Designing a minibinder for a sigma-70 family RNA polymerase sigma factor

How does a small protein grip a surface crowded with lysine and arginine? These side chains are long and flexible, with positive tips and greasy stems, so a binder can pair with their charge, hydrogen bond to them or lie along them. That is the problem posed by this site on a sigma-70 family RNA polymerase sigma factor from Bacillota. All structures and outcomes here are computed, not measured, and may be mistaken.

Target sequence, possibly one domain of the protein: MDNGESTYRRFLDGDKNAFGEILDMYSENLIFFINRYVGNVSIAQELSEDVFVELLIHKRRYNFKTSLKTYIFTIGRNKAVGYLRRCAKHPECTYEYIENESDRRNLEDEFIKRERERELHRAINTLNEDYKTVLHLIYFEDMSYEQAAKVMKKNKKQIENLVYRARQALKKELEKEAMLP

Starting binder, 65 residues: MEEIKKELERIVNEHLGPSFDAMNQKFSELEIKGKITEEQLERLKQATFELEEFVVRKLKEIVSE

Here is the predicted structure of the unmutated complex.
Amino acid sequence: MDNGESTYRRFLDGDKNAFGEILDMYSENLIFFINRYVGNVSIAQELSEDVFVELLIHKRRYNFKTSLKTYIFTIGRNKAVGYLRRCAKHPECTYEYIENESDRRNLEDEFIKRERERELHRAINTLNEDYKTVLHLIYFEDMSYEQAAKVMKKNKKQIENLVYRARQALKKELEKEAMLP
Amino acid sequence: MEEIKKELERIVNEHLGPSFDAMNQKFSELEIKGKITEEQLERLKQATFELEEFVVRKLKEIVSE
Repeated sequence: MDNGESTYRRFLDGDKNAFGEILDMYSENLIFFINRYVGNVSIAQELSEDVFVELLIHKRRYNFKTSLKTYIFTIGRNKAVGYLRRCAKHPECTYEYIENESDRRNLEDEFIKRERERELHRAINTLNEDYKTVLHLIYFEDMSYEQAAKVMKKNKKQIENLVYRARQALKKELEKEAMLP
Repeated sequence: MEEIKKELERIVNEHLGPSFDAMNQKFSELEIKGKITEEQLERLKQATFELEEFVVRKLKEIVSE
């Protein structure tokens, strides 16, 4: 468990440095998470900024009933899906989304320095969208099943089922890659 | 007896569950395109979860006296 909540209390109390610390804690990981949905680094950065602007403007909306990370990632997922809805209404946006698959891979490669981790992330990226999301939240963000459930708007049993099935799908994908010379 | 009930649940989870996950991904695509509402999407997702649980329950009943 990180100290995001105590830093947020300082932010609410007027400490001018606290919000910068919140950005340092979450911004890079949030950009990476959003980019799994949108496949465009510039858009992922913009949406991440929108999350933090929302925190700044509506700072008392966070009620400390969940971790700050869970709250931030919930807003991030909602903004990513909202972007996808807007793109579905504009065919030109759909072209850019498809062409930006290389941006998703480039951002992930920069963020992930080790080759084994890069291969794992590439395998995850071939999976069903809910499998990608749940594996990301549990294993890369160290969320509990309850926290992931809140981000994904599911109950704990649904998350347990998804994690099991996502692991099986990942295992099959990694086995296929191991069979290649 | 409890071993067979757990195995029945595993079988459903391995064979029926992924099919519902694939269906739910298609339902999500419909919602993103505006063909169904967000409320309808959530009801569809809840329905597939309830159906999976229903199947597990019925199969467990068969192996119970």

The binder presents two helices to the target. Every mutation is in the binder, and each mutant is compared with the parent sequence, the best design up to that point.

Hypothetically, would L51->V make this binder worse at binding the target or better? Prediction: neither. Position 51, in the second helix, makes no lasting contact with the target as leucine or as the smaller valine, so the interface probably has little to lose. L51 stays.

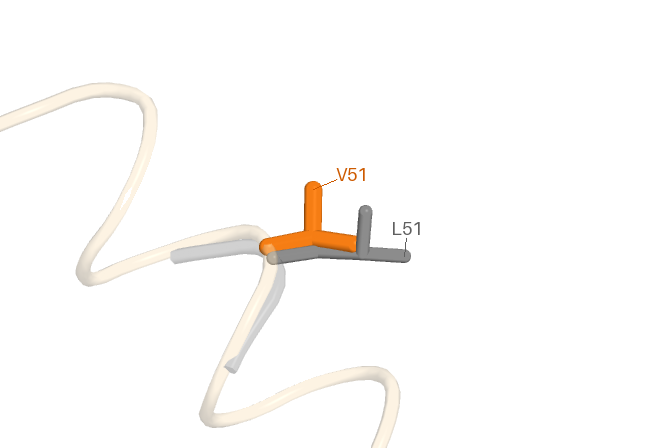
L51->V, with no target residue near enough to draw; close-ups show old side chains in gray, new ones in orange and target residues in blue. Only one of the repeated predictions is pictured each time, with dashes for its possible hydrogen bonds; the description keeps to bonds found in a majority of the models.

Does the pair N13->Q and E31->F do anything to binding at all? Prediction: yes, it strengthens it. Both sit in the first helix. N13 rests against the target's Y164 and R165 and hydrogen bonds to R165. Glutamine, one carbon longer, keeps that bond and the Y164 contact, and also reaches the target's N161, touching it and hydrogen bonding to it.

At position 31, a salt bridge to the target's R85 gives way to a ring lying against V81 and R85, plus a backbone hydrogen bond to R85. The binder's E38 also loses its bridge to R85. Covering nonpolar surface may be worth more here than exposed charge pairs, though neither mutation can claim the gain alone. Both enter the parent sequence.

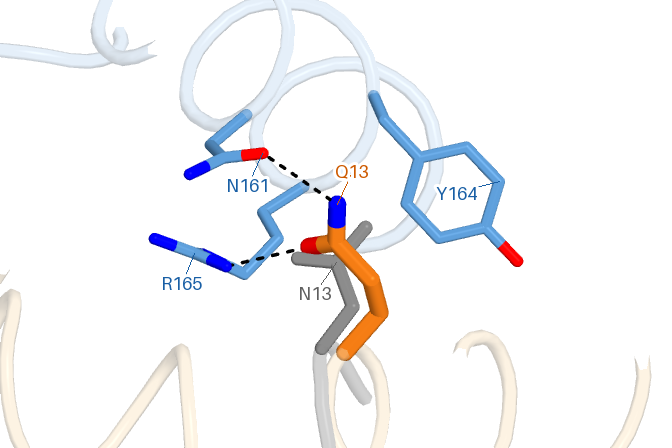
N13->Q beside the target's N161, Y164 and R165.

Is G17->A with A22->I an upgrade? Prediction: no, a large downgrade. In the first helix, G17 only grazes the target's R165, whereas alanine presses against it. Position 22 just brushes the target's N128 either way. The binder's E53 takes over from E9 in pairing with the target's K157, Q13 loses its bond to N161, and I32 loses contact with R85. Added bulk may shift the whole helix, but the blame cannot be divided. Both mutations are dropped.

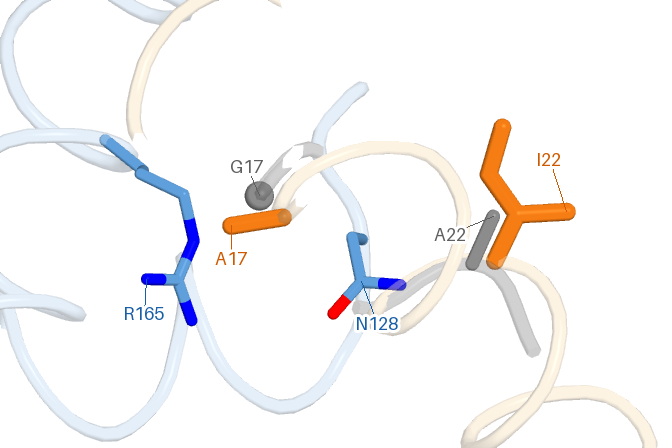
G17->A and A22->I with the target's N128 and R165.

Would G17->D with D21->Y make binding worse or better? Prediction: much worse. The mutant cannot be placed reliably on the target, so its contacts are unknown. In the parent, D21 of the first helix forms a salt bridge with the target's R165, touches and hydrogen bonds to Y131, and makes a backbone hydrogen bond with N128. A bulky, neutral tyrosine probably cannot fill that role, and aspartate at 17 may crowd R165 despite its attractive charge. Neither is kept.

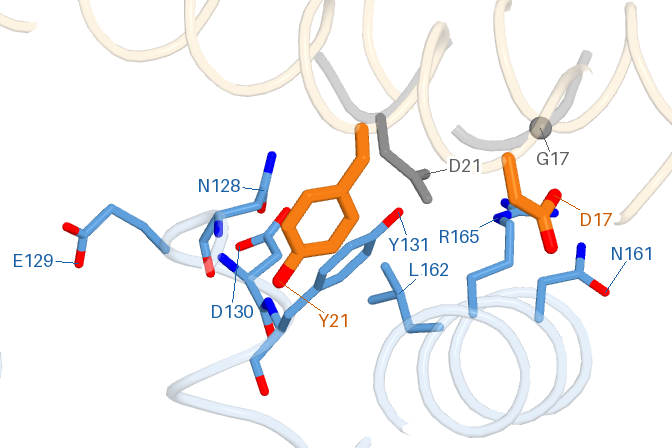
G17->D and D21->Y laid onto the parent's pose, near target residues including N128, Y131 and R165.

Does K45->H do anything to binding? Prediction: yes, it strengthens it. K45, in the second helix, holds a positive charge close to the target's K154. Histidine is shorter and mostly neutral, and it hydrogen bonds to that lysine. The likely benefit is a repulsion replaced by an attraction. H45 joins Q13 and F31 in the parent sequence.

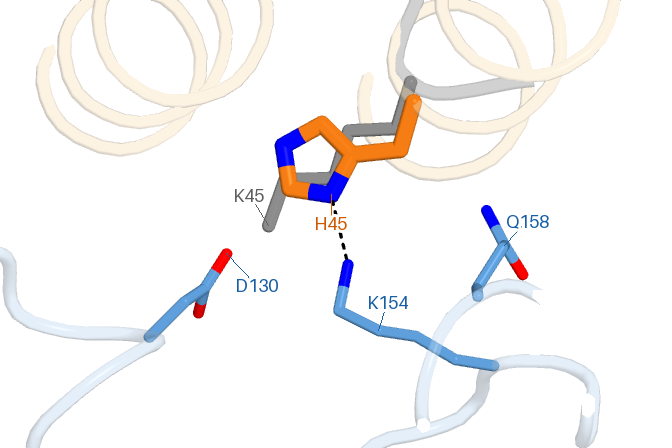
K45->H with the target's D130, K154 and Q158.

Is E52->F an upgrade? Prediction: no, a steep downgrade. E52, in the second helix, forms a salt bridge with the target's R165, the arginine that D21 also holds. Phenylalanine cannot make that bridge, and the mutant has no trustworthy modelled position. Losing the charge is a plausible cost in this parent, which keeps E52.

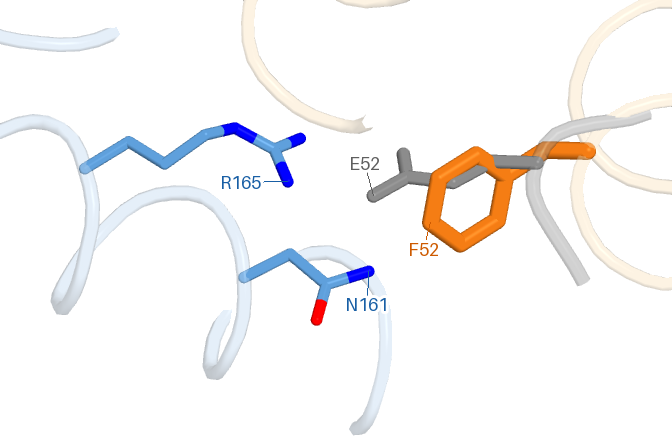
E52->F laid onto the parent's pose, beside the target's N161 and R165.

Hypothetically, would E52->I make the binder worse or better? Prediction: far worse. Isoleucine hardly reaches the target's R165. The binder's Q13 touches N161 but no longer hydrogen bonds to it, and I32 leaves R85. New links appear, from the binder's E38 to the target's R77 and from E53 to N161, yet they apparently do not repay the losses. The mutation is discarded.

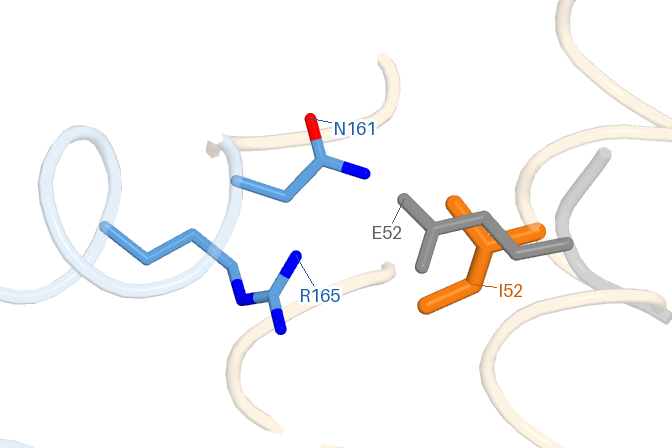
E52->I with the target's N161 and R165.

Does R43->K together with E52->F affect binding? Prediction: yes, it weakens it greatly. R43, in the second helix, has no regular partner on the target, and lysine preserves its charge. The bridge from E52 to the target's R165 is again removed, and no dependable complex emerges. E52->F fares similarly alone, so it is the likely cause. The parent stands.

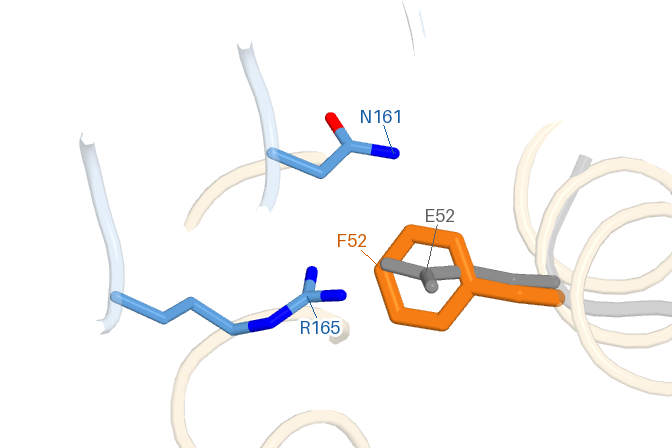
E52->F from this double mutant, laid onto the parent's pose near the target's N161 and R165.

Is T37->S with E52->F an upgrade? Prediction: no, a major downgrade. T37 lies in the loop between the helices, without a stable target contact. Removing its methyl group offers no obvious substitute for the bridge to the target's R165, and the mutant's placement is again uncertain. Neither mutation is retained.

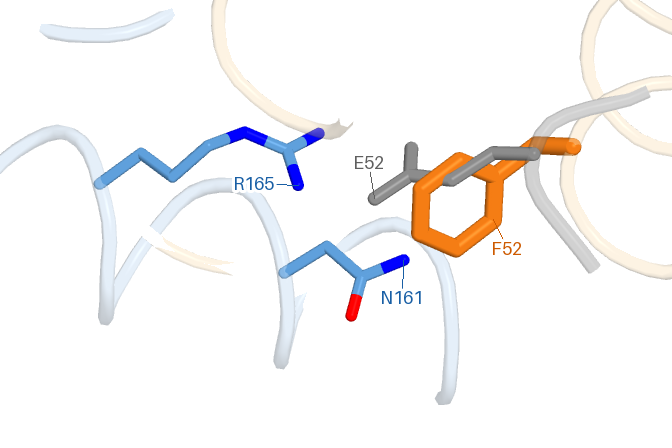
E52->F from the mutant carrying T37->S, overlaid on the parent's pose by the target's N161 and R165.

Would F49->G leave binding worse or better? Prediction: much worse. The ring of F49, in the second helix, lies against the target's K157 and Q158, whose carbon stems can serve as nonpolar surface. Glycine makes no lasting contact, and the binder's Q25 also stops resting on the target's E129. Lost packing is the likely explanation, perhaps compounded by glycine's tendency to loosen helices. F49 stays.

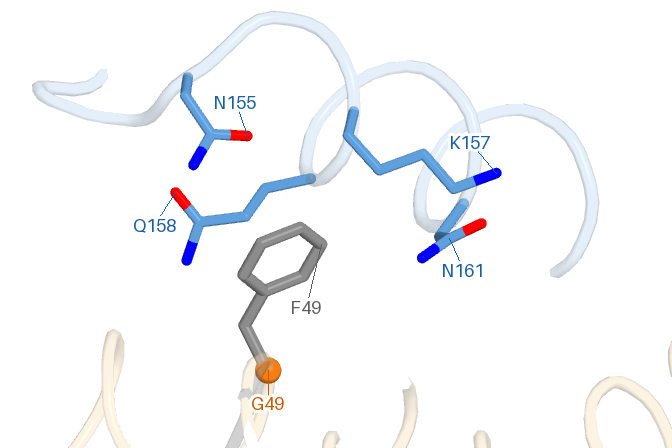
F49->G with the target's N155, K157, Q158 and N161.

Does A22->G do anything to binding at all? Prediction: not really, it's neutral. Both residues only skim the target's N128, so the alanine's methyl group seems to contribute little. The parent keeps A22.

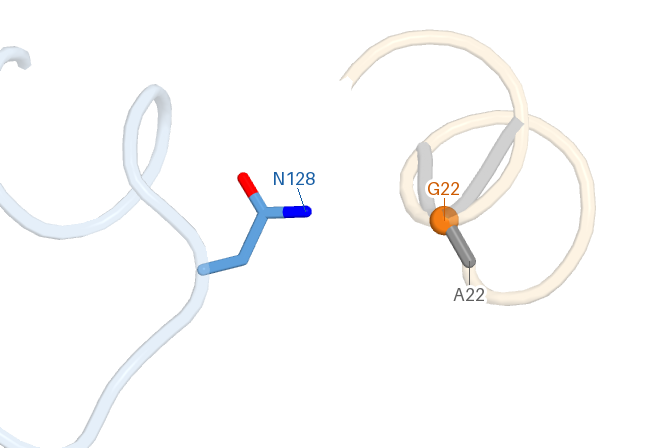
A22->G near the target's N128.

Is F20->L with Q46->E an upgrade? Prediction: no, more of a sidegrade. Position 20, in the first helix, engages the target with neither side chain. Q46, in the second, lightly touches the target's N155 and Q158, and glutamate brushes only Q158. The new charge finds no salt bridge, which may be why it adds nothing. The parent is unchanged.

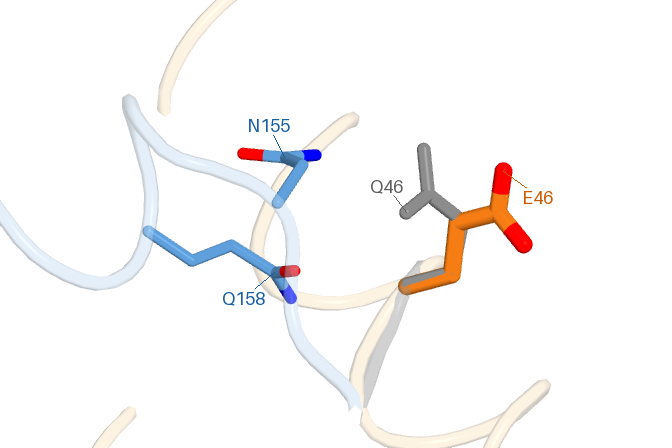
Q46->E with the target's N155 and Q158.

Hypothetically, would D21->N with I32->L make binding worse or better? Prediction: far worse. No reliable pose is found. Asparagine has nearly the shape of D21 but lacks the charge that pairs with the target's R165. Leucine branches differently from I32, which nestles against the target's L84 and R85 late in the first helix. Either change could be responsible, and both are dropped.

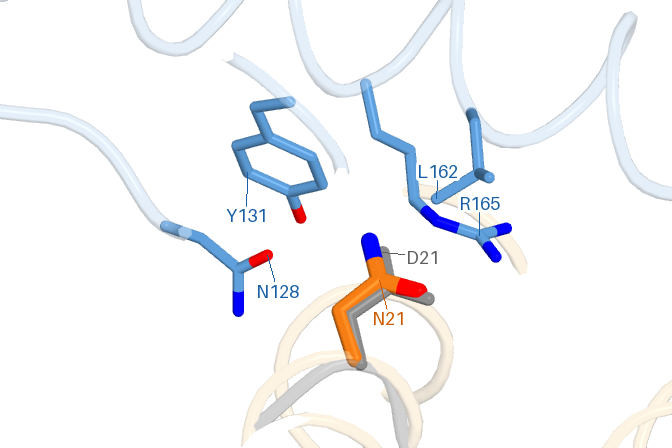
D21->N laid onto the parent's pose, among the target's N128, Y131, L162 and R165.

Does K33->A with E52->Q change binding? Prediction: yes, it weakens it. Position 33, at the end of the first helix, only grazes the target's A88 before and after. Q52 keeps a hydrogen bond to the target's R165 in place of the salt bridge. The binder's Q13 gains contact with N161, while I32 loses R85. The surviving bond may explain a milder drop than with isoleucine at 52, although K33->A could also contribute. Neither carries forward.

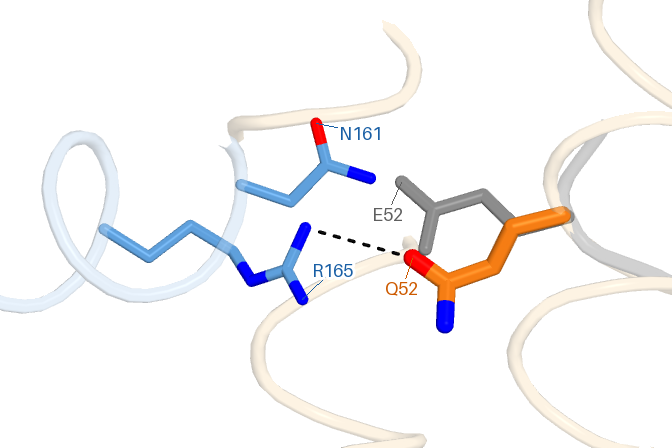
E52->Q with the target's N161 and R165.

Is K33->Q with R43->K an upgrade? Prediction: no, just a sidegrade. Q33 brushes the target's A88 as lysine does, and position 43 still has no steady partner. Both positions appear peripheral, and the parent stays as it is.

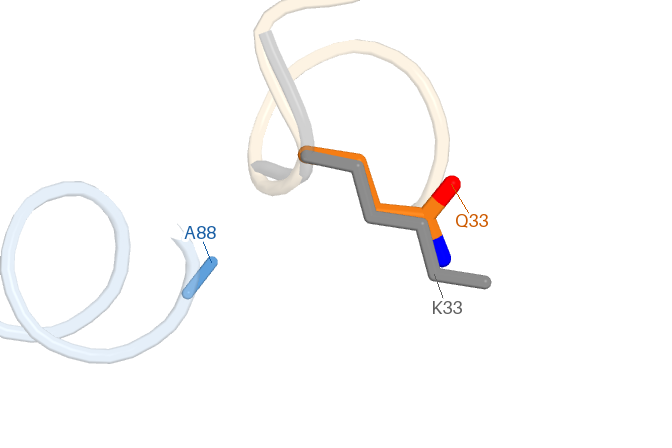
K33->Q near the target's A88.

Would Q46->E with R57->E make the binder worse or better? Prediction: neither. E46 again just skims the target's Q158, and position 57, in the second helix, is out of contact with either charge. The binder's Q13 gains some contact with the target's R165. Extra negative charge alone seems insufficient to improve on the parent, which is retained.

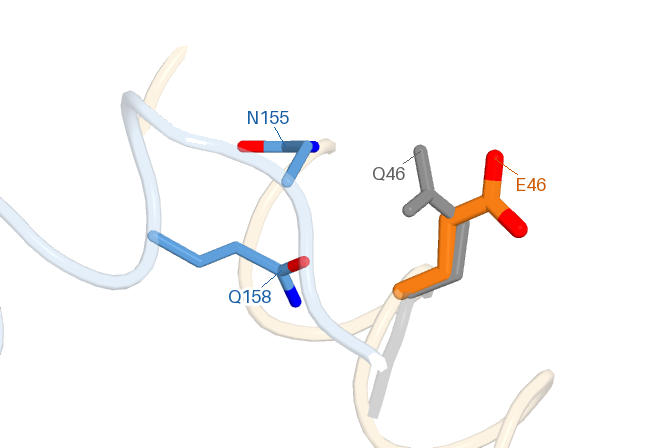
Q46->E from this double mutant, beside the target's N155 and Q158.

Does R10->E with E52->F do anything to binding? Prediction: not really, it's neutral. Position 10, in the first helix, only grazes the target's Y164 as either residue. F52 gives up the bridge to R165 and settles against the target's N161. The binder's E53 now touches K157 and hydrogen bonds to N161, while I32 loses R85.

Since E52->F alone is predicted to be very damaging, R10->E appears to offset it. Its own contacts do not explain how, though reversing a positive charge near a positive surface might help. The bridge from position 52 is evidently replaceable in some settings. With no net gain, the parent stands.

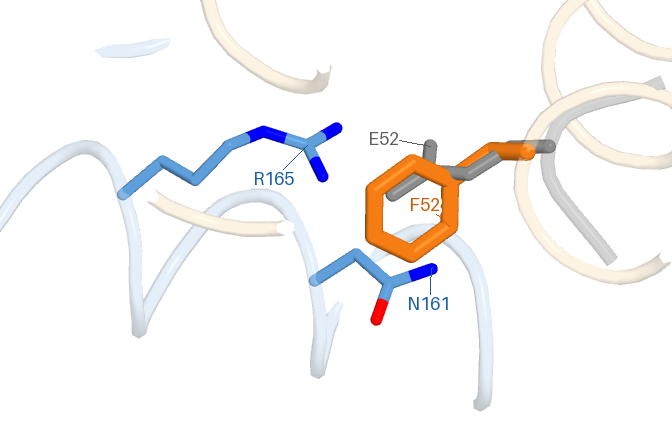
E52->F from the mutant carrying R10->E, with the target's N161 and R165.

The best design overall carries N13->Q, E31->F and K45->H. It is predicted to bind far better than the start, with a confidently modelled interface.

Final sequence: MEEIKKELERIVQEHLGPSFDAMNQKFSELFIKGKITEEQLERLHQATFELEEFVVRKLKEIVSE

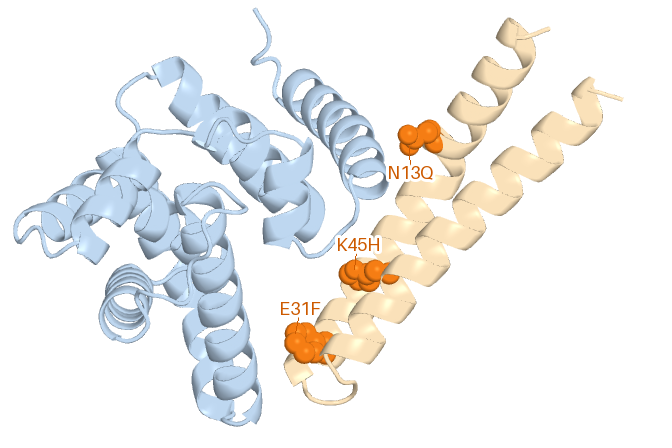
The final complex, with the target in pale blue, the binder in pale orange and side chains that differ from the start as orange spheres.

What does this target want? The predictions favor surrounding its R165 with the binder's acidic D21 and E52, a hydrogen-bonding Q13 and a closely fitted P18. They favor a large ring at 49 against the target's K157 and Q158, nonpolar F31 and I32 over V81, L84 and R85, and a mostly neutral hydrogen-bond partner at 45 for K154. The support for Q13, F31, D21 and I32 comes from paired mutations, so their separate worth is uncertain. Around this core, the modelled binder pairs E9 with the target's K157 and E38 with K153, and hydrogen bonds E14 to Y164 and Q25 to N128 and E129.

The predictions argue against a positive charge at 45, stripping the ring from 49, and removing the acid at 52 without compensation. They also suggest caution about enlarging G17 or replacing D21. The substitutions tried at 20, 46, 51 and 57, like A22->G and K33->Q with R43->K, leave expected binding about where it is.